User: The target is chemical-damaging agent resistance protein C from Pseudomonas.

Target sequence: MTATISLSKGQKIDLTKANPSLKKLKVGLRWAKRATGGVDFDLDASAILLNAEGKALSDKHFVFYGNPVSPDGAVKTHGDNRQGGAEGDAETITIDLDAVAADVHRIQFQITIHDAAAHNLTFGQVSNTGVRFIDEDTGEVSHTYDPSEDYSTETCVVLVEIYRHDGGWKINTINQGYASGLIGVLAQAGLTATA

Starting minibinder: MLTVKELLEKLKAGDKKLEYGNYIFLGMSEYEFEGNTEYAVNVYRADEDPMDADYVRENIEVSPDGKLKLTVLENGSQVTYDEDEEIDLN

In silico complex, binder last:
Amino acid sequence: MTATISLSKGQKIDLTKANPSLKKLKVGLRWAKRATGGVDFDLDASAILLNAEGKALSDKHFVFYGNPVSPDGAVKTHGDNRQGGAEGDAETITIDLDAVAADVHRIQFQITIHDAAAHNLTFGQVSNTGVRFIDEDTGEVSHTYDPSEDYSTETCVVLVEIYRHDGGWKINTINQGYASGLIGVLAQAGLTATA
Amino acid sequence: MLTVKELLEKLKAGDKKLEYGNYIFLGMSEYEFEGNTEYAVNVYRADEDPMDADYVRENIEVSPDGKLKLTVLENGSQVTYDEDEEIDLN
């Protein structure tokens, strides 16, 4: 029986050195709707594949429901795997770590509220935001991150990233909210969002 | 020390690479949000190994009152500077 490591904000920790057999990583992103009434959660998980300067290699390196597989085939979103309507609705993104192209240095993961402005929603109406790091081959959860922030004015949160270090991968707990939502997140990666 | 407004002016002057305090600002992208121009910058801490992913992500945003603000991550927490507030990057 292995212990799951609970991450703290600002923490950088090894992912693959302690788990050298890890080849297929599953990043599970979860959230819950606060008790505000009848609007369905329109939240989406996504990944951006970045070079060492924090810029996406192309607009196809933004992996989301509308572009579900990265150019190298390594990063895939599985939004259609949601267990609709259940508590702890989750989206997952899988990474074949060995298949990630060498010029990808970082892969960041965020949750965004779809059409937040149209529904006047922020992460103030969202609770239990969290991330799990899972070995897809074994099902073992190695790390969790459960941020304590409410993000009451933000519509997108960059939660975690994985990044290359010394021939392996590490986890970085980013924990940054964006009031500009996905527009600002994509701009920072050098992409242009069409709202 | 620079204010958020003065920092933005230096980045807009065409030098997209700026050292200020213990940070190196790399690149700036403009975008429109809610009728305002906002700015996204990428930042390294100069005293950290850039290959160890201490790449700090900063935004210069326009708050609802029309003032600029800069948000930085310090030890996993967001810290926000208003436009006339001097930025302490020590």

All structures and binding outcomes here are computed, not measured.

The first design makes the binder replacements Glu58Ile and Asn75Gly. Strand residue Glu58 hydrogen-bonds through its backbone to target Gln188, and loop residue Asn75 grazes target Lys9. How does the pair look for binding?

Model: Promising: predicted binding improves greatly, making this the running best. Both new residues only graze the same partners, and binder Asp52 loses its salt bridge to target Lys170, so the contacts don't explain the gain. Isoleucine may suit the strand and glycine the loop, but neither is isolated.

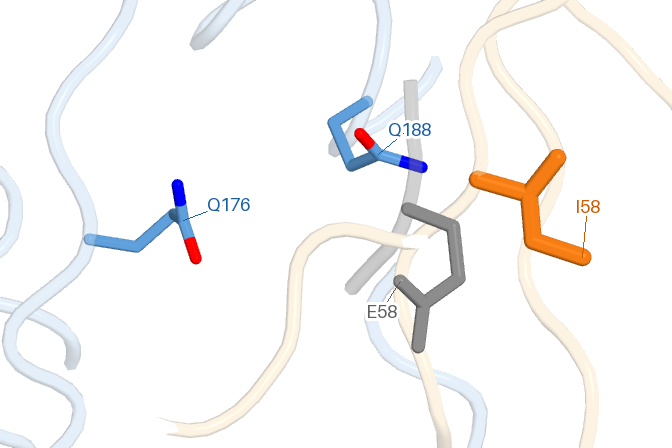
Glu58Ile near target Gln176 and Gln188, with the old side chain gray, the new one orange and target residues blue. Only one of the repeated predictions is pictured each time, with dashes for its possible hydrogen bonds; some don't hold up in repeat predictions, and the text doesn't count them.

User: Binder loop residue Val56 has no steady target contact, while Gly76 brushes target Lys9, Asn175 and Gln176. With Val56Thr and Gly76Ser, how would the binder fare against the running best?

Model: Likely far worse, by prediction. Thr56 also lacks steady contact, and Ser76 brushes target Lys9 and Gly10. Binder Asp54 loses its salt bridge to target Lys12, and binder Arg57 stops packing against target Gln188. The loop holding position 56 may have shifted, though either replacement could be responsible.

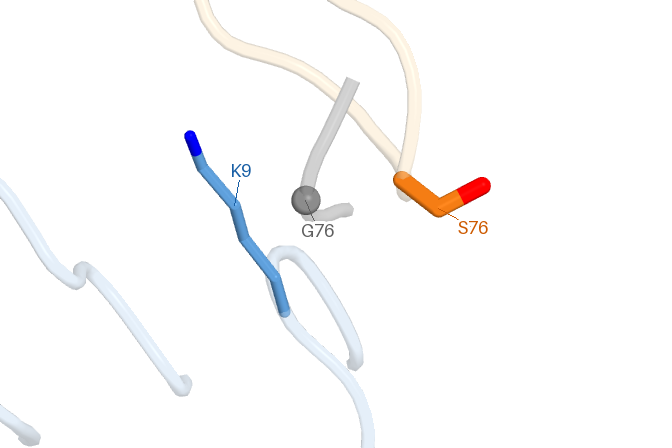
Gly76Ser near target Lys9, with the old binder laid onto the new pose.

User: On neighboring binder strands, Gly27 grazes target Lys55 and Ala40 rests against target Ala187 and Gln188. Is my colleague right that Gly27Trp with Ala40Thr binds more poorly?

Model: Yes, predicted binding is far weaker, and no reliable pose emerges. Both replacements add bulk, which may crowd a close fit against the target.

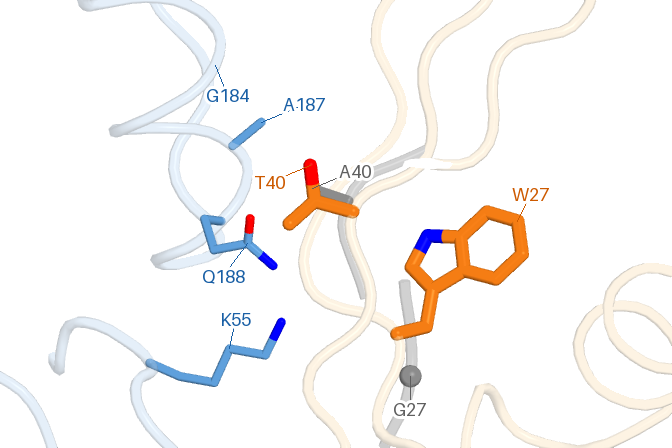
Ala40Thr and Gly27Trp laid onto the earlier pose, near target Lys55, Gly184, Ala187 and Gln188.

User: Binder strand residue Phe33 lies against target Ala179 and Ser180, and Gly76 skims target Lys9, Asn175 and Gln176. True or false: Phe33Trp with Gly76Ser strengthens binding.

Model: True, modelled binding improves, and both join the running best. Trp33 keeps the old contacts and reaches Ile183 on the target helix, while Ser76 meets target Tyr151. The larger ring plausibly buries more nonpolar surface, though the credit can't be divided.

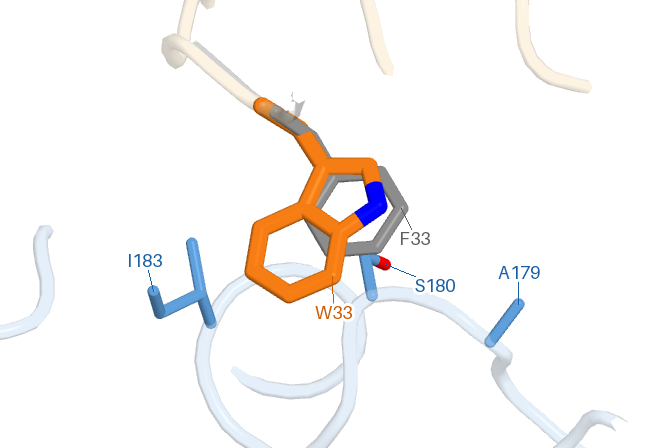
Phe33Trp beside target Ala179, Ser180 and Ile183.

User: Binder loop residue Met51 packs against target Ala52 and His105, with a backbone hydrogen bond to the latter. Does Met51Asp give better affinity than the running best has?

Model: No, predicted affinity is much poorer. Asp51 only skims target His105, Tyr163, Arg164 and His165. Binder Tyr55 also loses contact with target Gly54, as does binder Ser76 with target Tyr151. A short, charged side chain probably cannot replace methionine's long nonpolar one.

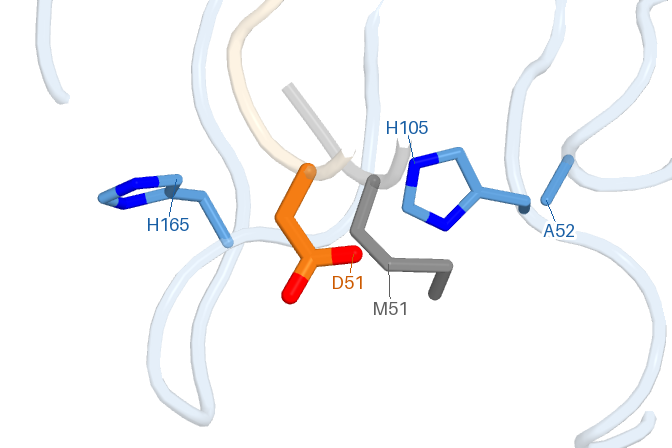
Met51Asp near target Ala52, His105 and His165.

User: Is Val56Thr alone, at that binder loop position without steady target contact, a gain or a loss?

Model: A loss, in the predictions. Thr56 still has no steady partner, and the design slips even though binder Tyr44 gains contacts with target Glu53 and binder Arg57 hydrogen-bonds to target Tyr178. The contacts don't account for this; valine's nonpolar side chain may support the binder's own loop.

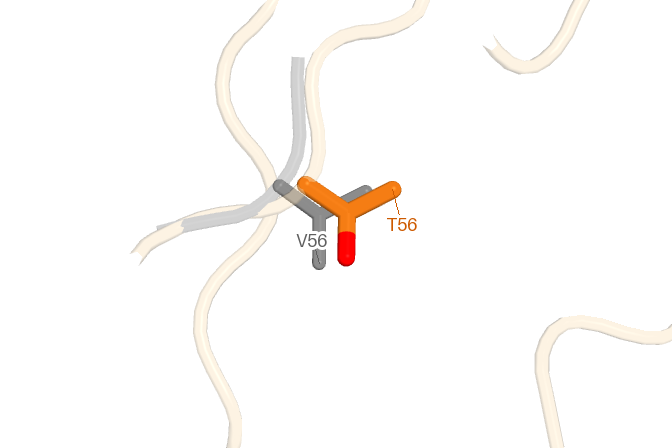
Val56Thr, with no target residue close enough to draw.

User: Binder strand residues Ile58 and Glu74 make only light contact, the first with target Gln188 and the second with target Lys9 and Gln176. How do Ile58Glu and Glu74Leu look together?

Model: Poor: computed binding deteriorates sharply, with no dependable pose. Restoring glutamate undoes part of the first design, hinting that Ile58 supports the strand, but Glu74Leu could contribute too.

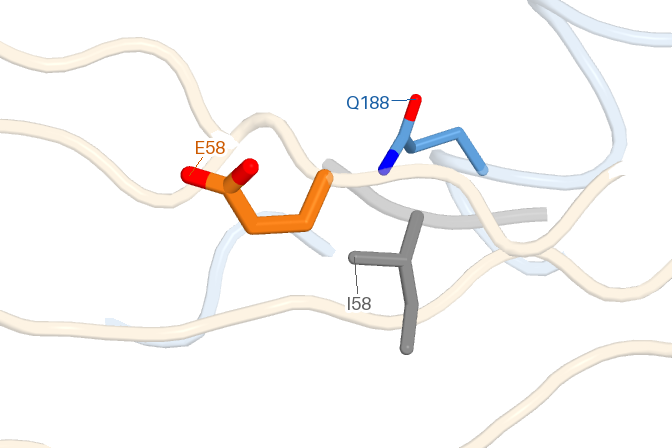
Ile58Glu near target Gln188.

User: Binder loop residue Ala53 packs against target Tyr163 and hydrogen-bonds through its backbone to target Arg106. Binder strand residue Arg57 hydrogen-bonds to target Gln108 and lies against Ile174 and Gln188. How would Ala53Ser with Arg57Lys fare?

Model: It is predicted to fall below the running best. Ser53 keeps the backbone bond but loses Tyr163, and Lys57 retains only Gln188, although binder Tyr44 picks up target Glu53. Lysine preserves the charge but lacks arginine's broad hydrogen-bonding tip, which may matter here.

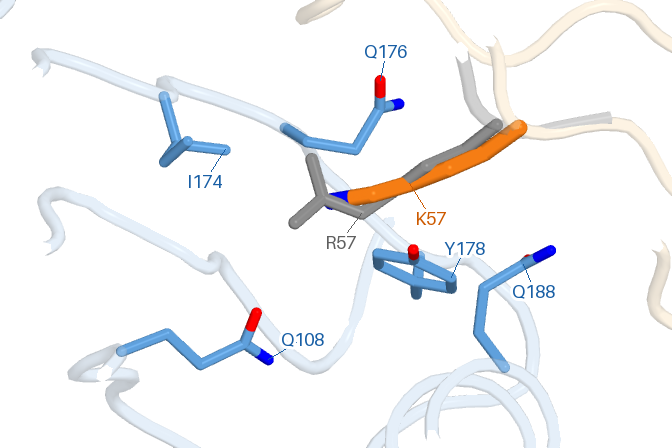
Arg57Lys among target Gln108, Ile174, Gln176, Tyr178 and Gln188.

User: Binder Trp33 covers target Ala179, Ser180 and Ile183, and binder strand residue Leu73 rests on target Gln176 and Tyr178. My colleague thinks Trp33Glu with Leu73Ser binds more poorly. Is that so?

Model: Yes, expected binding is much weaker, and the binder finds no convincing placement. Two hydrophobic side chains become smaller and polar, probably sacrificing packing, though their separate effects are unknown.

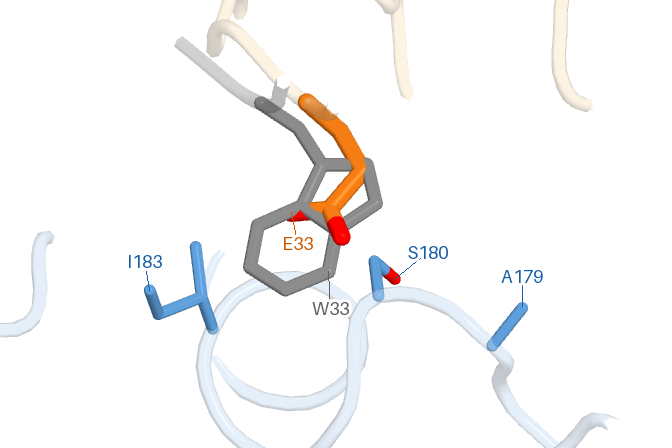
Trp33Glu near target Ala179, Ser180 and Ile183.

User: Binder strand residue Ser29 sits against target Ala187 and hydrogen-bonds to its backbone. True or false: Ser29Gly strengthens binding.

Model: False; predicted binding gets far weaker. Gly29 only grazes Ala187. Despite a couple of gains elsewhere, binder Trp33, Arg57 and Ser76 lose target Ile183, Ile174 and Tyr151, respectively. Serine's hydroxyl likely anchors the strand at the helix end, and glycine may also loosen the strand.

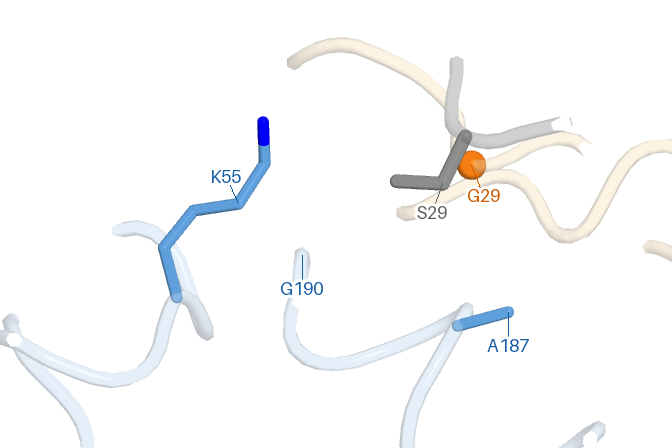
Ser29Gly near target Lys55, Ala187 and Gly190.

User: Binder Glu74 brushes target Lys9 and Gln176. Does Glu74Leu on its own give better affinity?

Model: No, predicted affinity is about equal, so the running best stays. Leu74 brushes the same residues, and new contacts from binder Gly27 to target Lys55 and binder Tyr44 to target Glu53 bring no clear benefit. This tolerance points to Ile58Glu as the likelier problem in their earlier pairing.

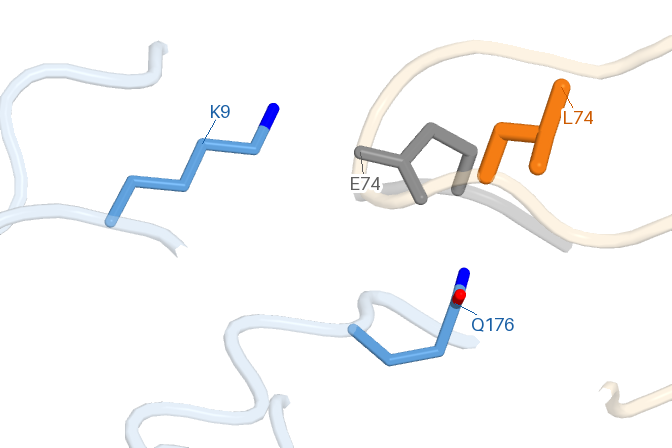
Glu74Leu near target Lys9 and Gln176.

User: Is Leu73Pro, where the binder's leucine lies against target Gln176 and Tyr178, a gain or a loss?

Model: A large predicted loss, with no trustworthy pose. Proline lacks a backbone NH and restricts the chain, so it probably disrupts this strand.

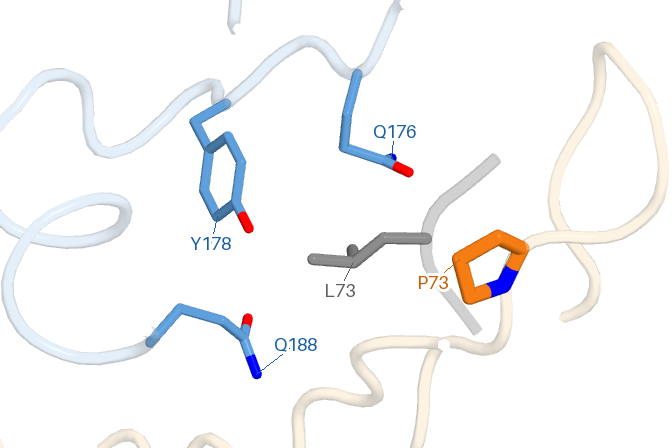
Leu73Pro laid onto the earlier pose, near target Gln176, Tyr178 and Gln188.

User: Binder Arg57 engages target Gln108, Ile174 and Gln188, while Glu74 skims target Lys9 and Gln176. How does Arg57Ala with Glu74Met look?

Model: Poor: modelled binding drops steeply. Ala57 keeps only Gln188, Met74 skims the same partners, and binder Tyr55 loses target Gly54 and Arg106. New hydrogen bonds involving backbone atoms elsewhere don't compensate. Since position 74 tolerates leucine, the missing arginine is the likelier cause.

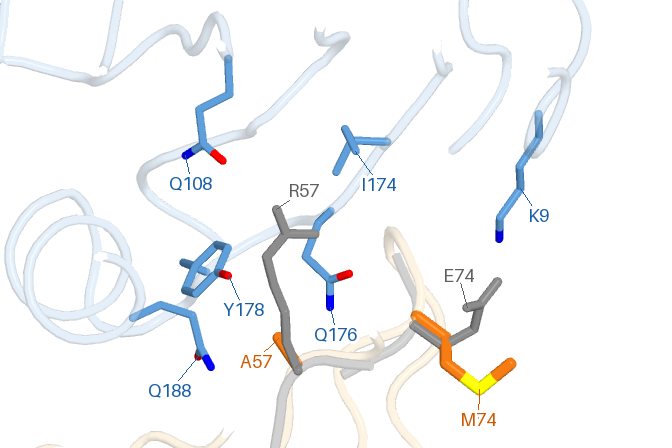
Arg57Ala and Glu74Met near target Lys9, Gln108, Ile174, Gln176, Tyr178 and Gln188.

User: Were the binder to carry only Arg57Lys, changing the residue that bonds to target Gln108 and packs against Ile174 and Gln188, how would it fare?

Model: Far worse than the running best, by prediction. Lys57 holds only Gln188, suggesting that arginine's reach and hydrogen bonding matter beyond its charge. The contacts don't show why the loss is milder alongside Ala53Ser.

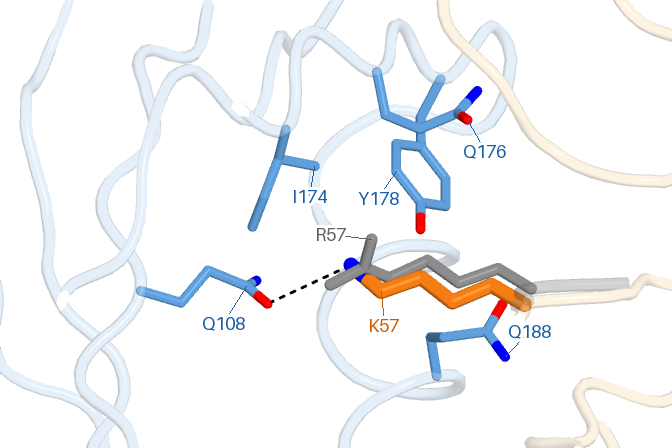
Arg57Lys beside target Gln108, Ile174, Gln176, Tyr178 and Gln188.

User: Binder loop residue Tyr55 rests against target Gly54 and Arg106, and Arg57 contacts target Gln108, Ile174 and Gln188. Does Tyr55Phe with Arg57Ala bind more poorly, as my colleague thinks?

Model: Yes, much more poorly in the predictions. Phe55 keeps its partners and adds target Glu53, and binder Ser76 hydrogen-bonds to target Glu149, but Ala57 retains only Gln188. Losing arginine again seems the main cost, although Tyr55Phe is not isolated.

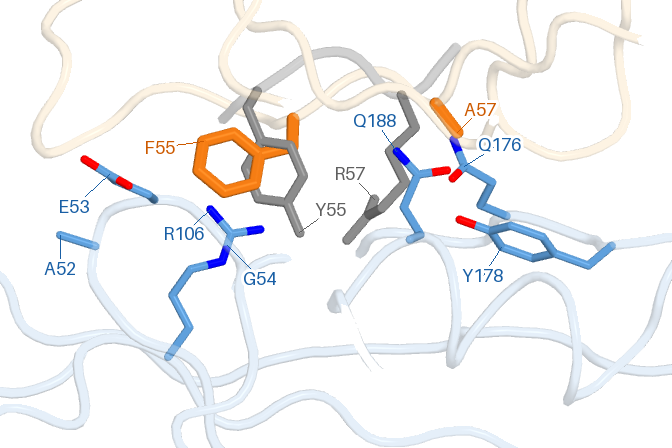
Tyr55Phe and Arg57Ala near target Ala52, Glu53, Gly54, Arg106, Gln176, Tyr178 and Gln188.

User: Binder Leu73 packs against target Gln176 and Tyr178. True or false: Leu73Phe strengthens binding.

Model: True, predicted binding improves, giving a new running best. Phe73 itself only grazes Gln176. Binder Ser29 and Asn42 gain hydrogen bonds to target Lys55, while Asn42 gives up bonds to target Glu53 and Gln188, and binder Tyr55 trades target Gly54 for Ile174. The benefit may be indirect, with a strand-friendly aromatic residue adjusting how the binder sits.

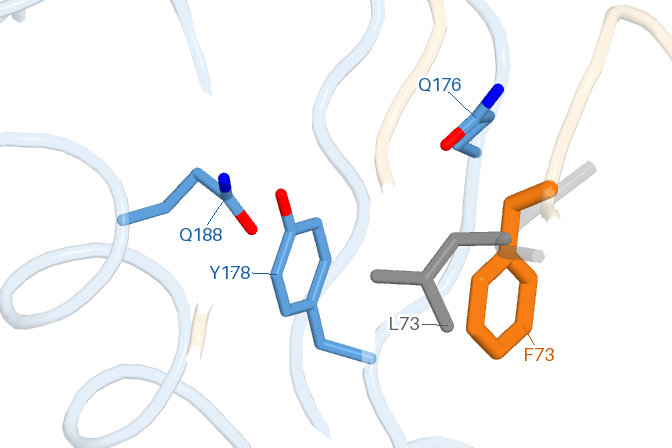
Leu73Phe near target Gln176, Tyr178 and Gln188.

User: Which design is best overall, and what does this target want?

Model: That last design, carrying Phe33Trp, Glu58Ile, Leu73Phe, Asn75Gly and Gly76Ser, is predicted to bind far better than the start.

Final sequence: MLTVKELLEKLKAGDKKLEYGNYIFLGMSEYEWEGNTEYAVNVYRADEDPMDADYVRINIEVSPDGKLKLTVFEGSSQVTYDEDEEIDLN

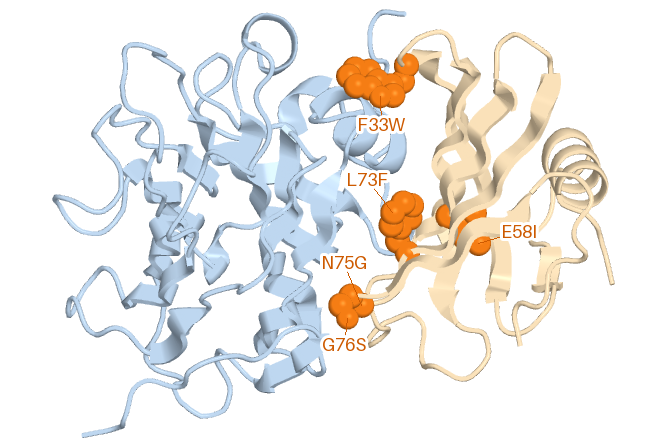
The final complex, with the target pale blue, the binder pale orange and side chains differing from the start as orange spheres.

The predictions favor a binder sheet fitted closely against the target helix spanning Ile183 to Gln188. On the binder, that means Ser29 bonding to the backbone of target Ala187, aromatic Tyr31 and Trp33 covering target Ile183, and probably a small residue at 40.

They also favor arginine at binder position 57, which in the final design hydrogen-bonds to target Gln176, Gly177 and Tyr178. In the preceding binder loop, Met51 supplies nonpolar packing against target Ala52 and His105, while Asp52 and Asp54 pair with target Lys170 and Lys12. Hydrophobic residues at binder positions 56, 58 and 73 appear useful despite little direct contact, and 74 is tolerant.

They disfavor glycine at binder position 29, aspartate at 51, threonine at 56, lysine at 57 and proline at 73. On evidence from paired replacements only, they also argue against alanine at 57, glutamate at 33 or 58, and added bulk at 27 and 40.